# Designing a nanobody against a Bremerella DUF4259 protein

The starting design was a 116-residue nanobody (VHH) modelled against a DUF4259 domain-containing protein from Bremerella, whose sequence here may represent a single domain. All structures and binding effects described below were computed, and none was measured.

Target: MGSWGFGNFQNDAALDYVEGIADQVRSQLVHPDEIEDLLMLMAQVDMLRVLVEHCNARPPEEAELIALRDACLEIFDEEKEEFYSTPEDAAERRDIIAKTFCRFLKVRKDWD

Starting nanobody: EVQLVESGGGLVQAGGSLRLSCAASGSDSDPRIMGWYRQAPGKQRVVVASITSGGYPLYSNSVKGRFTISRDNAKNTVYLQMNSLKPEDTAVYYCWLVSEDDDSYWGQGTQVTVSS

This is the structural model for those sequences.
Amino acid sequence: MGSWGFGNFQNDAALDYVEGIADQVRSQLVHPDEIEDLLMLMAQVDMLRVLVEHCNARPPEEAELIALRDACLEIFDEEKEEFYSTPEDAAERRDIIAKTFCRFLKVRKDWD
Amino acid sequence: EVQLVESGGGLVQAGGSLRLSCAASGSDSDPRIMGWYRQAPGKQRVVVASITSGGYPLYSNSVKGRFTISRDNAKNTVYLQMNSLKPEDTAVYYCWLVSEDDDSYWGQGTQVTVSS
């Protein structure tokens, strides 16, 4: 009940609203079975990071993010040659995946 | 050093159930995450389910709704309840954890075979 600042996301009503949206995104997260799963999954991860970083949503536990990152990179590295036509394209996508998780882990650390 | 002891695998008919257990022992008394990988014949090892020390589970899409992961932090033990088993679930299932120091450990694996 109340506010701890004047920003649009620094009060209990805004946090309740944002947490509802964040919970919906979190409920859709899965460990990938195949590289194609990363297309939607990486968008979901980055949207959740936006909600945490800019809207004061509560982040996932650090261990959850690390496990998900590792699962994503393992599937990517195993299947990338069947999905990307050049090693350069695969490397660019891999860098984006890794940096997305790196940024989220930094955002998570600042939350503490 | 962390040691993982798995149990509960076996042979079961399609539509059946199995419950896997894995107890962790050693110097790490508070694994940050525990879970299960599986490796089917001719395929790579992939994550099936994970659960954080806070109790938050995450599943692969292929098992979501059929498998339930749970964790007893006092015993450092993770469980996987596998319902509505399909032949596609046939694999060696590996218990896995990430320690407080971010090191990963795997068990020796337990065979699950689902006959049609």

Numbering is sequential along each chain and follows no antibody scheme.

The nanobody sat across an acidic helical stretch of the target and a nearby loop. In CDR1, Arg32 formed a salt bridge with target Glu62, and Ile33 rested on Ala63. In CDR2, Thr52 and the Gly54 backbone hydrogen-bonded to target Glu61, Tyr56 lay against Arg26, and Leu58 covered Leu29, Val30 and His31. Nanobody Ser50 and the Tyr59 backbone both hydrogen-bonded to that histidine. From the framework, Tyr37, Ser62 and Lys64 bonded to target Glu74, Asp33 and the Ser27 backbone, respectively.

Each mutant was made from, and compared with, the parent sequence, meaning the best design up to that point. All substitutions were in the nanobody.

## 1. Tyr59→Phe, Val98→Tyr and Asp102→Ser

Together, these substitutions were predicted to be severely damaging. Residue 59 had bonded to target His31 through its backbone, while the two CDR3 residues had made no steady contact. The mutant had no reliable pose, and the loss could not be assigned to any one change.

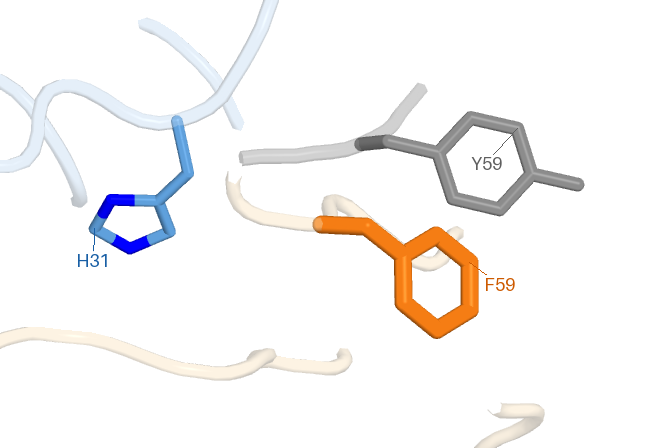
Tyr59→Phe beside target His31, with the old side chain in gray, the new one in orange and the target in blue. In every panel, a dashed line is a polar contact in that particular model; the text goes by what most predictions agree on, which may be fewer bonds.

## 2. Tyr56→Trp

Predicted binding was weaker with tryptophan at this CDR2 position. Tyrosine had lain against target Arg26, whereas the mutant could not be placed with confidence. The larger indole may have been harder to accommodate.

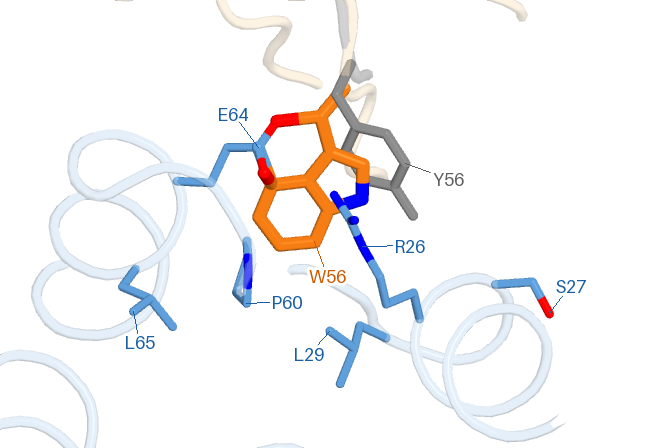
Tyr56→Trp with target Arg26, Ser27 and Glu64 among the residues shown.

## 3. Tyr56→His, Tyr59→Phe and Ser99→Asp

This triple mutant was a better predicted binder and became the parent sequence. Residue 56 exchanged target Arg26 for Glu61, a plausible neighbor for a small ring able to donate hydrogen bonds. Phe59 kept the backbone bond to target His31, which needs no side-chain hydroxyl. In CDR3, neither Ser99 nor Asp99 made steady contact. The gain belonged to the set as a whole.

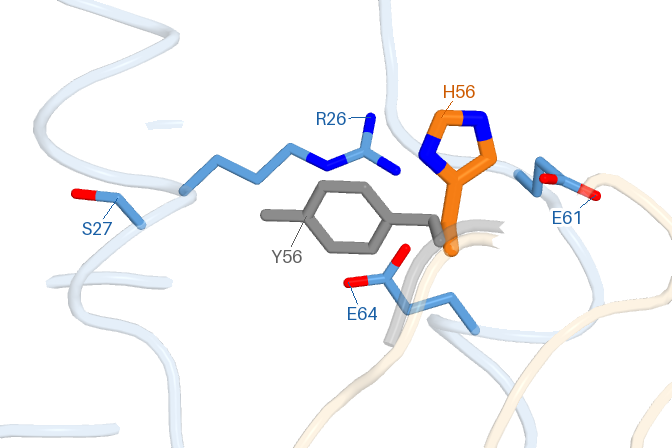
Tyr56→His with target Arg26, Ser27, Glu61 and Glu64.

## 4. Asp102→Ser

On its own, this CDR3 substitution lowered predicted affinity. Aspartate had had no steady partner, and serine only grazed target Ile66. Elsewhere, nanobody His56 lost its contact with target Glu61, suggesting an indirect effect on how the nanobody sat.

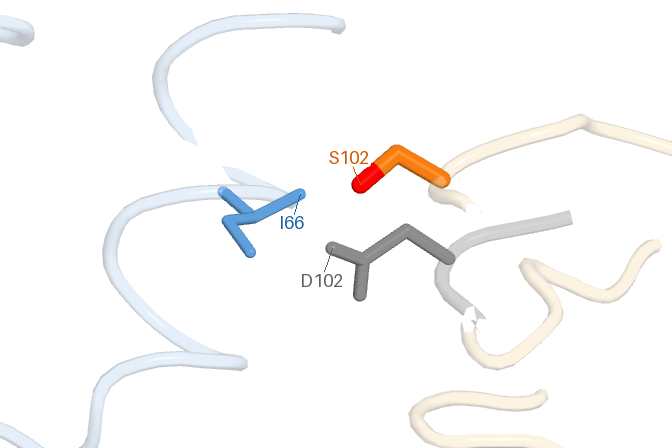
Asp102→Ser near target Ile66.

## 5. Leu58→Phe

Phenylalanine at this CDR2 position was computed to be highly unfavorable. Leucine had nestled against target Leu29, Val30, His31 and Leu68, and the mutant had no dependable pose. Both side chains are hydrophobic, so this patch probably selected for shape, with a flat ring fitting less well than a branched chain.

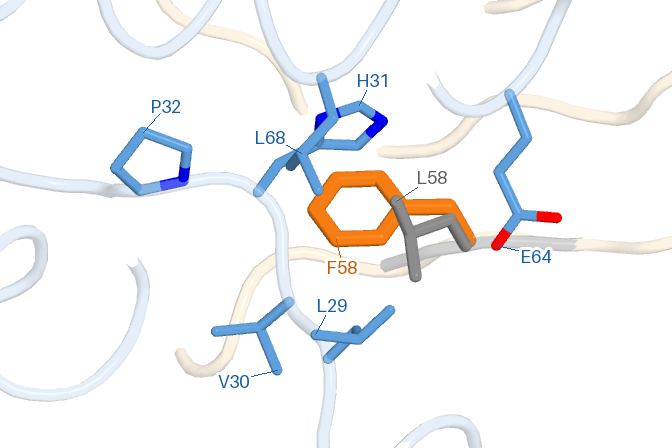
Leu58→Phe laid onto the earlier design's pose, with target Leu29, Val30, His31 and Leu68.

## 6. Thr52→Gly

Removing this CDR2 side chain made predicted binding much weaker. Threonine had hydrogen-bonded to target Glu61 and fitted against Glu61, Ala63 and Glu64. Glycine offers no hydroxyl or side-chain packing and may also have loosened the loop. No convincing complex emerged.

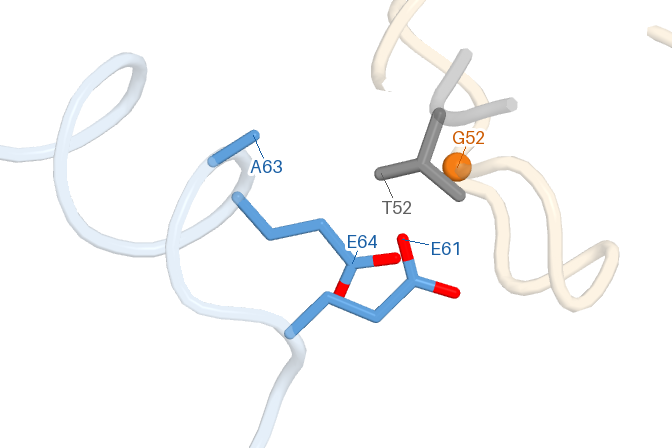
Thr52→Gly with target Glu61, Ala63 and Glu64.

## 7. Thr52→Ala

The alanine mutant was a far poorer predicted binder, and its placement was uncertain. Alanine retains a methyl group and is less flexible than glycine, so flexibility alone seemed unlikely to explain both results. The missing hydroxyl for target Glu61 and the reduced packing were likelier causes.

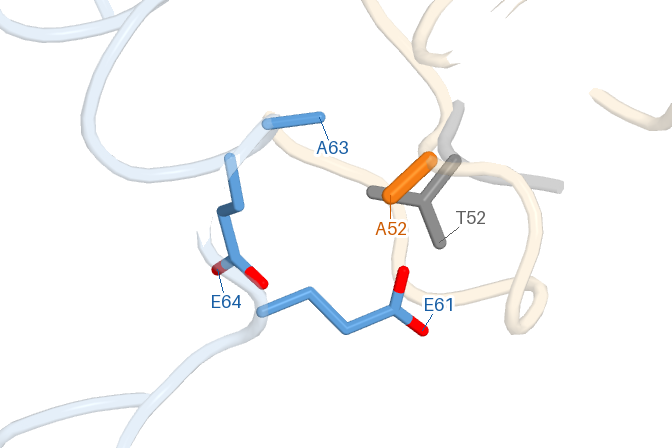
Thr52→Ala beside target Glu61, Ala63 and Glu64.

## 8. Gly54→Arg

Predicted affinity fell sharply with arginine in this CDR2 turn. In the parent sequence, Gly54 only brushed target Glu61. Arginine could in principle pair with that glutamate, but the mutant had no trustworthy pose. The turn may have needed glycine's small size or backbone freedom.

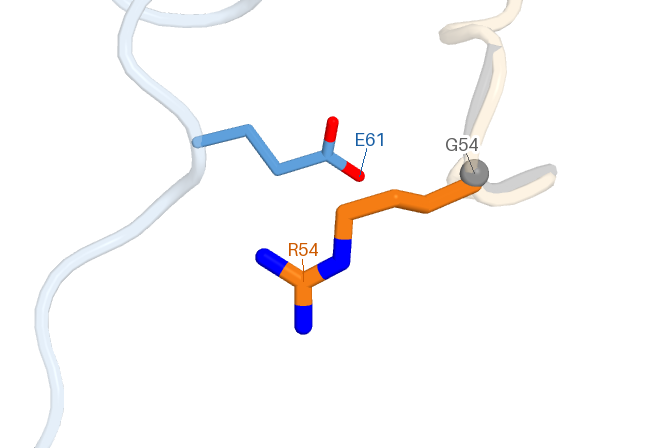
Gly54→Arg superimposed on the earlier design's pose, near target Glu61.

## 9. His56→Phe

This substitution was predicted to be strongly damaging. Histidine had leaned on target Glu61, while the mutant found no well-defined position. With tryptophan also having fared poorly, the site seemed to suit a modestly sized ring with a polar group, which phenylalanine lacks.

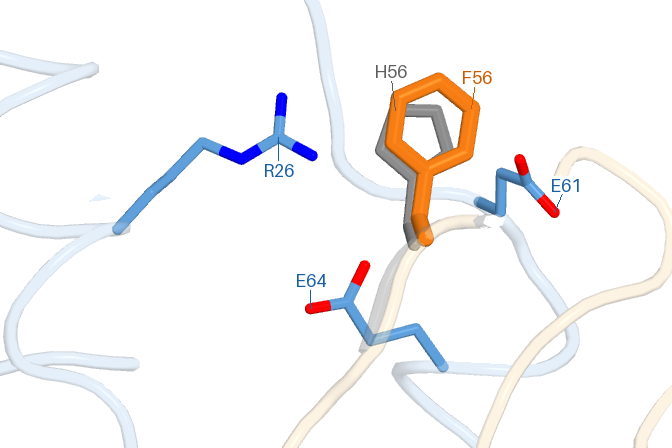
His56→Phe with target Arg26, Glu61 and Glu64.

## 10. Arg32→Leu, Leu58→Gly and Phe59→Met

The combination was computed to be very unfavorable. It removed both the charge that paired with target Glu62 and the side chain covering target Leu29, Val30, His31 and Leu68. Methionine could in principle have kept the backbone bond to His31, but no credible pose was available to check this, and the three effects could not be separated.

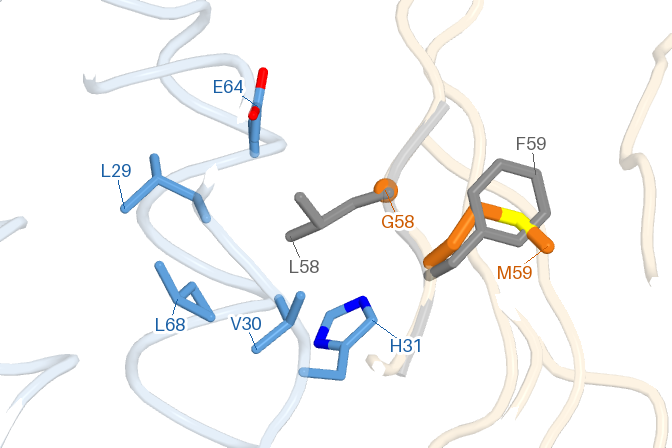
Leu58→Gly and Phe59→Met laid onto the earlier design's pose, with target Leu29, Val30, His31 and Leu68.

## 11. Thr52→Lys

With lysine at position 52, predicted binding was far weaker and the pose unresolved. A positive charge might seem to suit target Glu61 and Glu64. However, threonine had fitted closely against them, and a long side chain probably could not reproduce its short-range hydrogen bond.

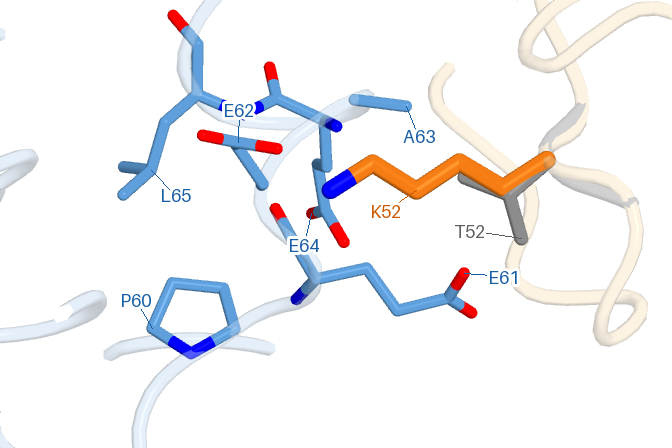
Thr52→Lys overlaid on the earlier design's pose, with target residues Pro60 through Leu65.

## 12. Asp102→Arg

Reversing this CDR3 charge gave much lower predicted affinity. Asp102 had made no steady contact and the mutant could not be positioned reliably, so contacts did not explain the result. Since serine was also unfavorable, aspartate may have supported the loop's own shape.

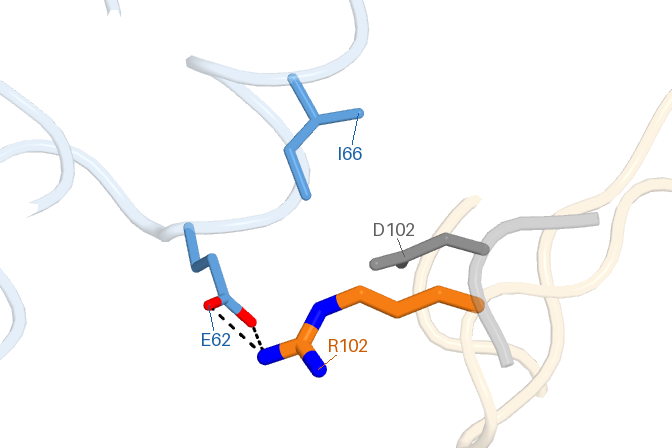
Asp102→Arg near target Glu62 and Ile66.

## 13. Pro57→Ala

Alanine at this CDR2 position was predicted to be advantageous, and the mutant became the parent sequence. Proline had made no steady contact, and alanine only skimmed target Glu64, too little to explain the gain. Releasing proline's backbone constraint may have helped the neighboring His56 and Leu58 settle.

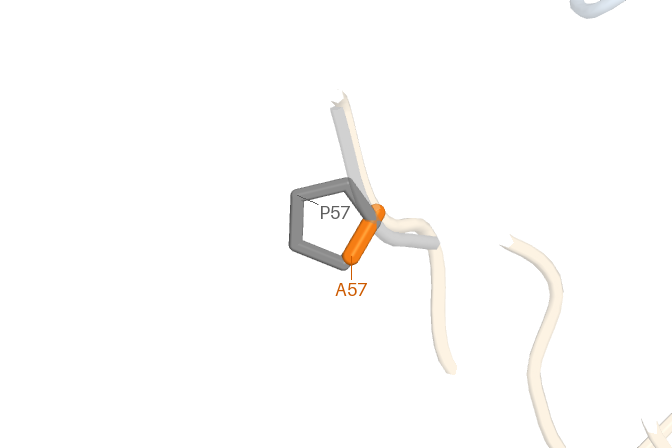
Pro57→Ala, with no target residue close enough to be drawn.

## 14. Val98→Tyr

Predicted binding was stronger with this CDR3 substitution, which was carried into the parent sequence. Valine had had no steady target contact. Tyrosine lay against target Ile66 and Ala67 and hydrogen-bonded to Asp70, a good match for a nonpolar ring tipped with a hydroxyl. These contacts apparently outweighed the loss of the bond between nanobody Tyr37 and target Glu74.

The same substitution had been part of mutant 1, on a different parent and alongside Asp102→Ser. A poorly ranked combination could therefore hide a useful change.

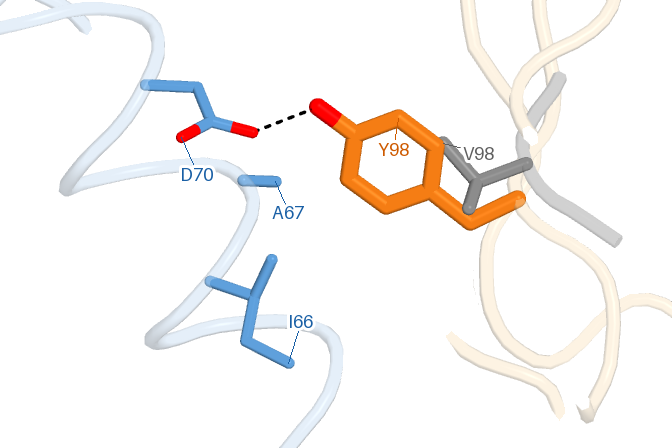
Val98→Tyr with target Ile66, Ala67 and Asp70.

## 15. Thr52→Leu

Leucine here was computed to be deeply unfavorable, leaving no secure pose. Threonine had still been bonding to target Glu61 and touching Glu64, and leucine offered only nonpolar bulk to these carboxylates. Taken with glycine, alanine and lysine, this suggested that the site required both compactness and a hydrogen-bond donor.

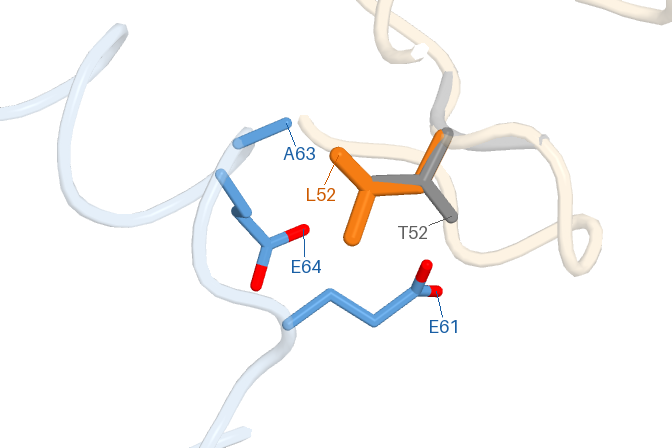
Thr52→Leu placed on the earlier design's pose, with target Glu61, Ala63 and Glu64.

## 16. Gly54→Ser, Gly55→Glu and Leu58→Trp

These CDR2 substitutions yielded a much poorer predicted binder with no clear pose. Gly54 had lightly touched target Glu61, Gly55 had had no steady partner, and Leu58 had contacted target Leu29, His31 and Glu64. A stiffer turn, added negative charge near the target's glutamates or an oversized ring could each have contributed.

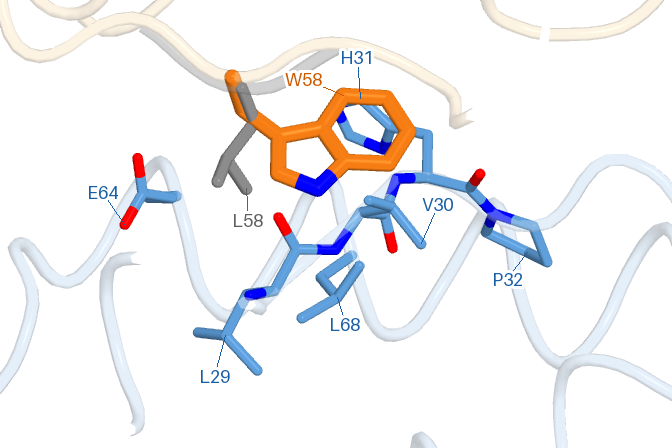
Leu58→Trp laid onto the earlier design's pose, with target Leu29, His31 and Glu64 among the residues shown.

## The final design

Mutant 14 was the best overall, carrying Tyr56→His, Pro57→Ala, Tyr59→Phe, Val98→Tyr and Ser99→Asp. It was a far better predicted binder than the starting design, although its modelled interface was only moderately confident.

Final nanobody: EVQLVESGGGLVQAGGSLRLSCAASGSDSDPRIMGWYRQAPGKQRVVVASITSGGHALFSNSVKGRFTISRDNAKNTVYLQMNSLKPEDTAVYYCWLYDEDDDSYWGQGTQVTVSS

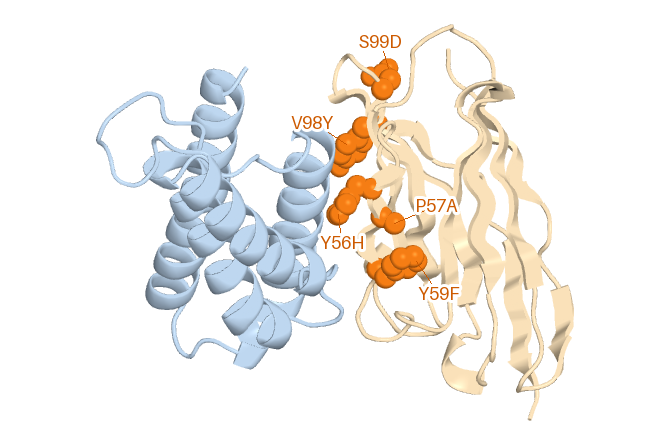
The whole final complex, with the target in pale blue, the nanobody in pale orange and side chains differing from the start as orange spheres.

## What the target wants from a binder

Along the target's acidic helix, the predictions favored well-placed hydrogen-bond donors: nanobody Thr52 for Glu61, His56 for Glu64 in the final model, and Tyr98 for Asp70, with its ring over Ile66 and Ala67. Beside target Leu29 and His31, they favored a branched aliphatic side chain, Leu58. Behind these contacts, they preferred Ala57 to proline and retained Gly54 and Asp102.

The final model also kept the Arg32 salt bridge to target Glu62, bonds from Ser50 and the Phe59 backbone to target His31, and bonds from Ser62 and Lys64 to target Asp33 and Ser27. None of these was tested in isolation.

The predictions disfavored every replacement tried for Thr52, phenylalanine or tryptophan at 56, and phenylalanine at 58. Adding positive charge at 52, 54 or 102 was also computed to be unfavorable, despite the acidic surface.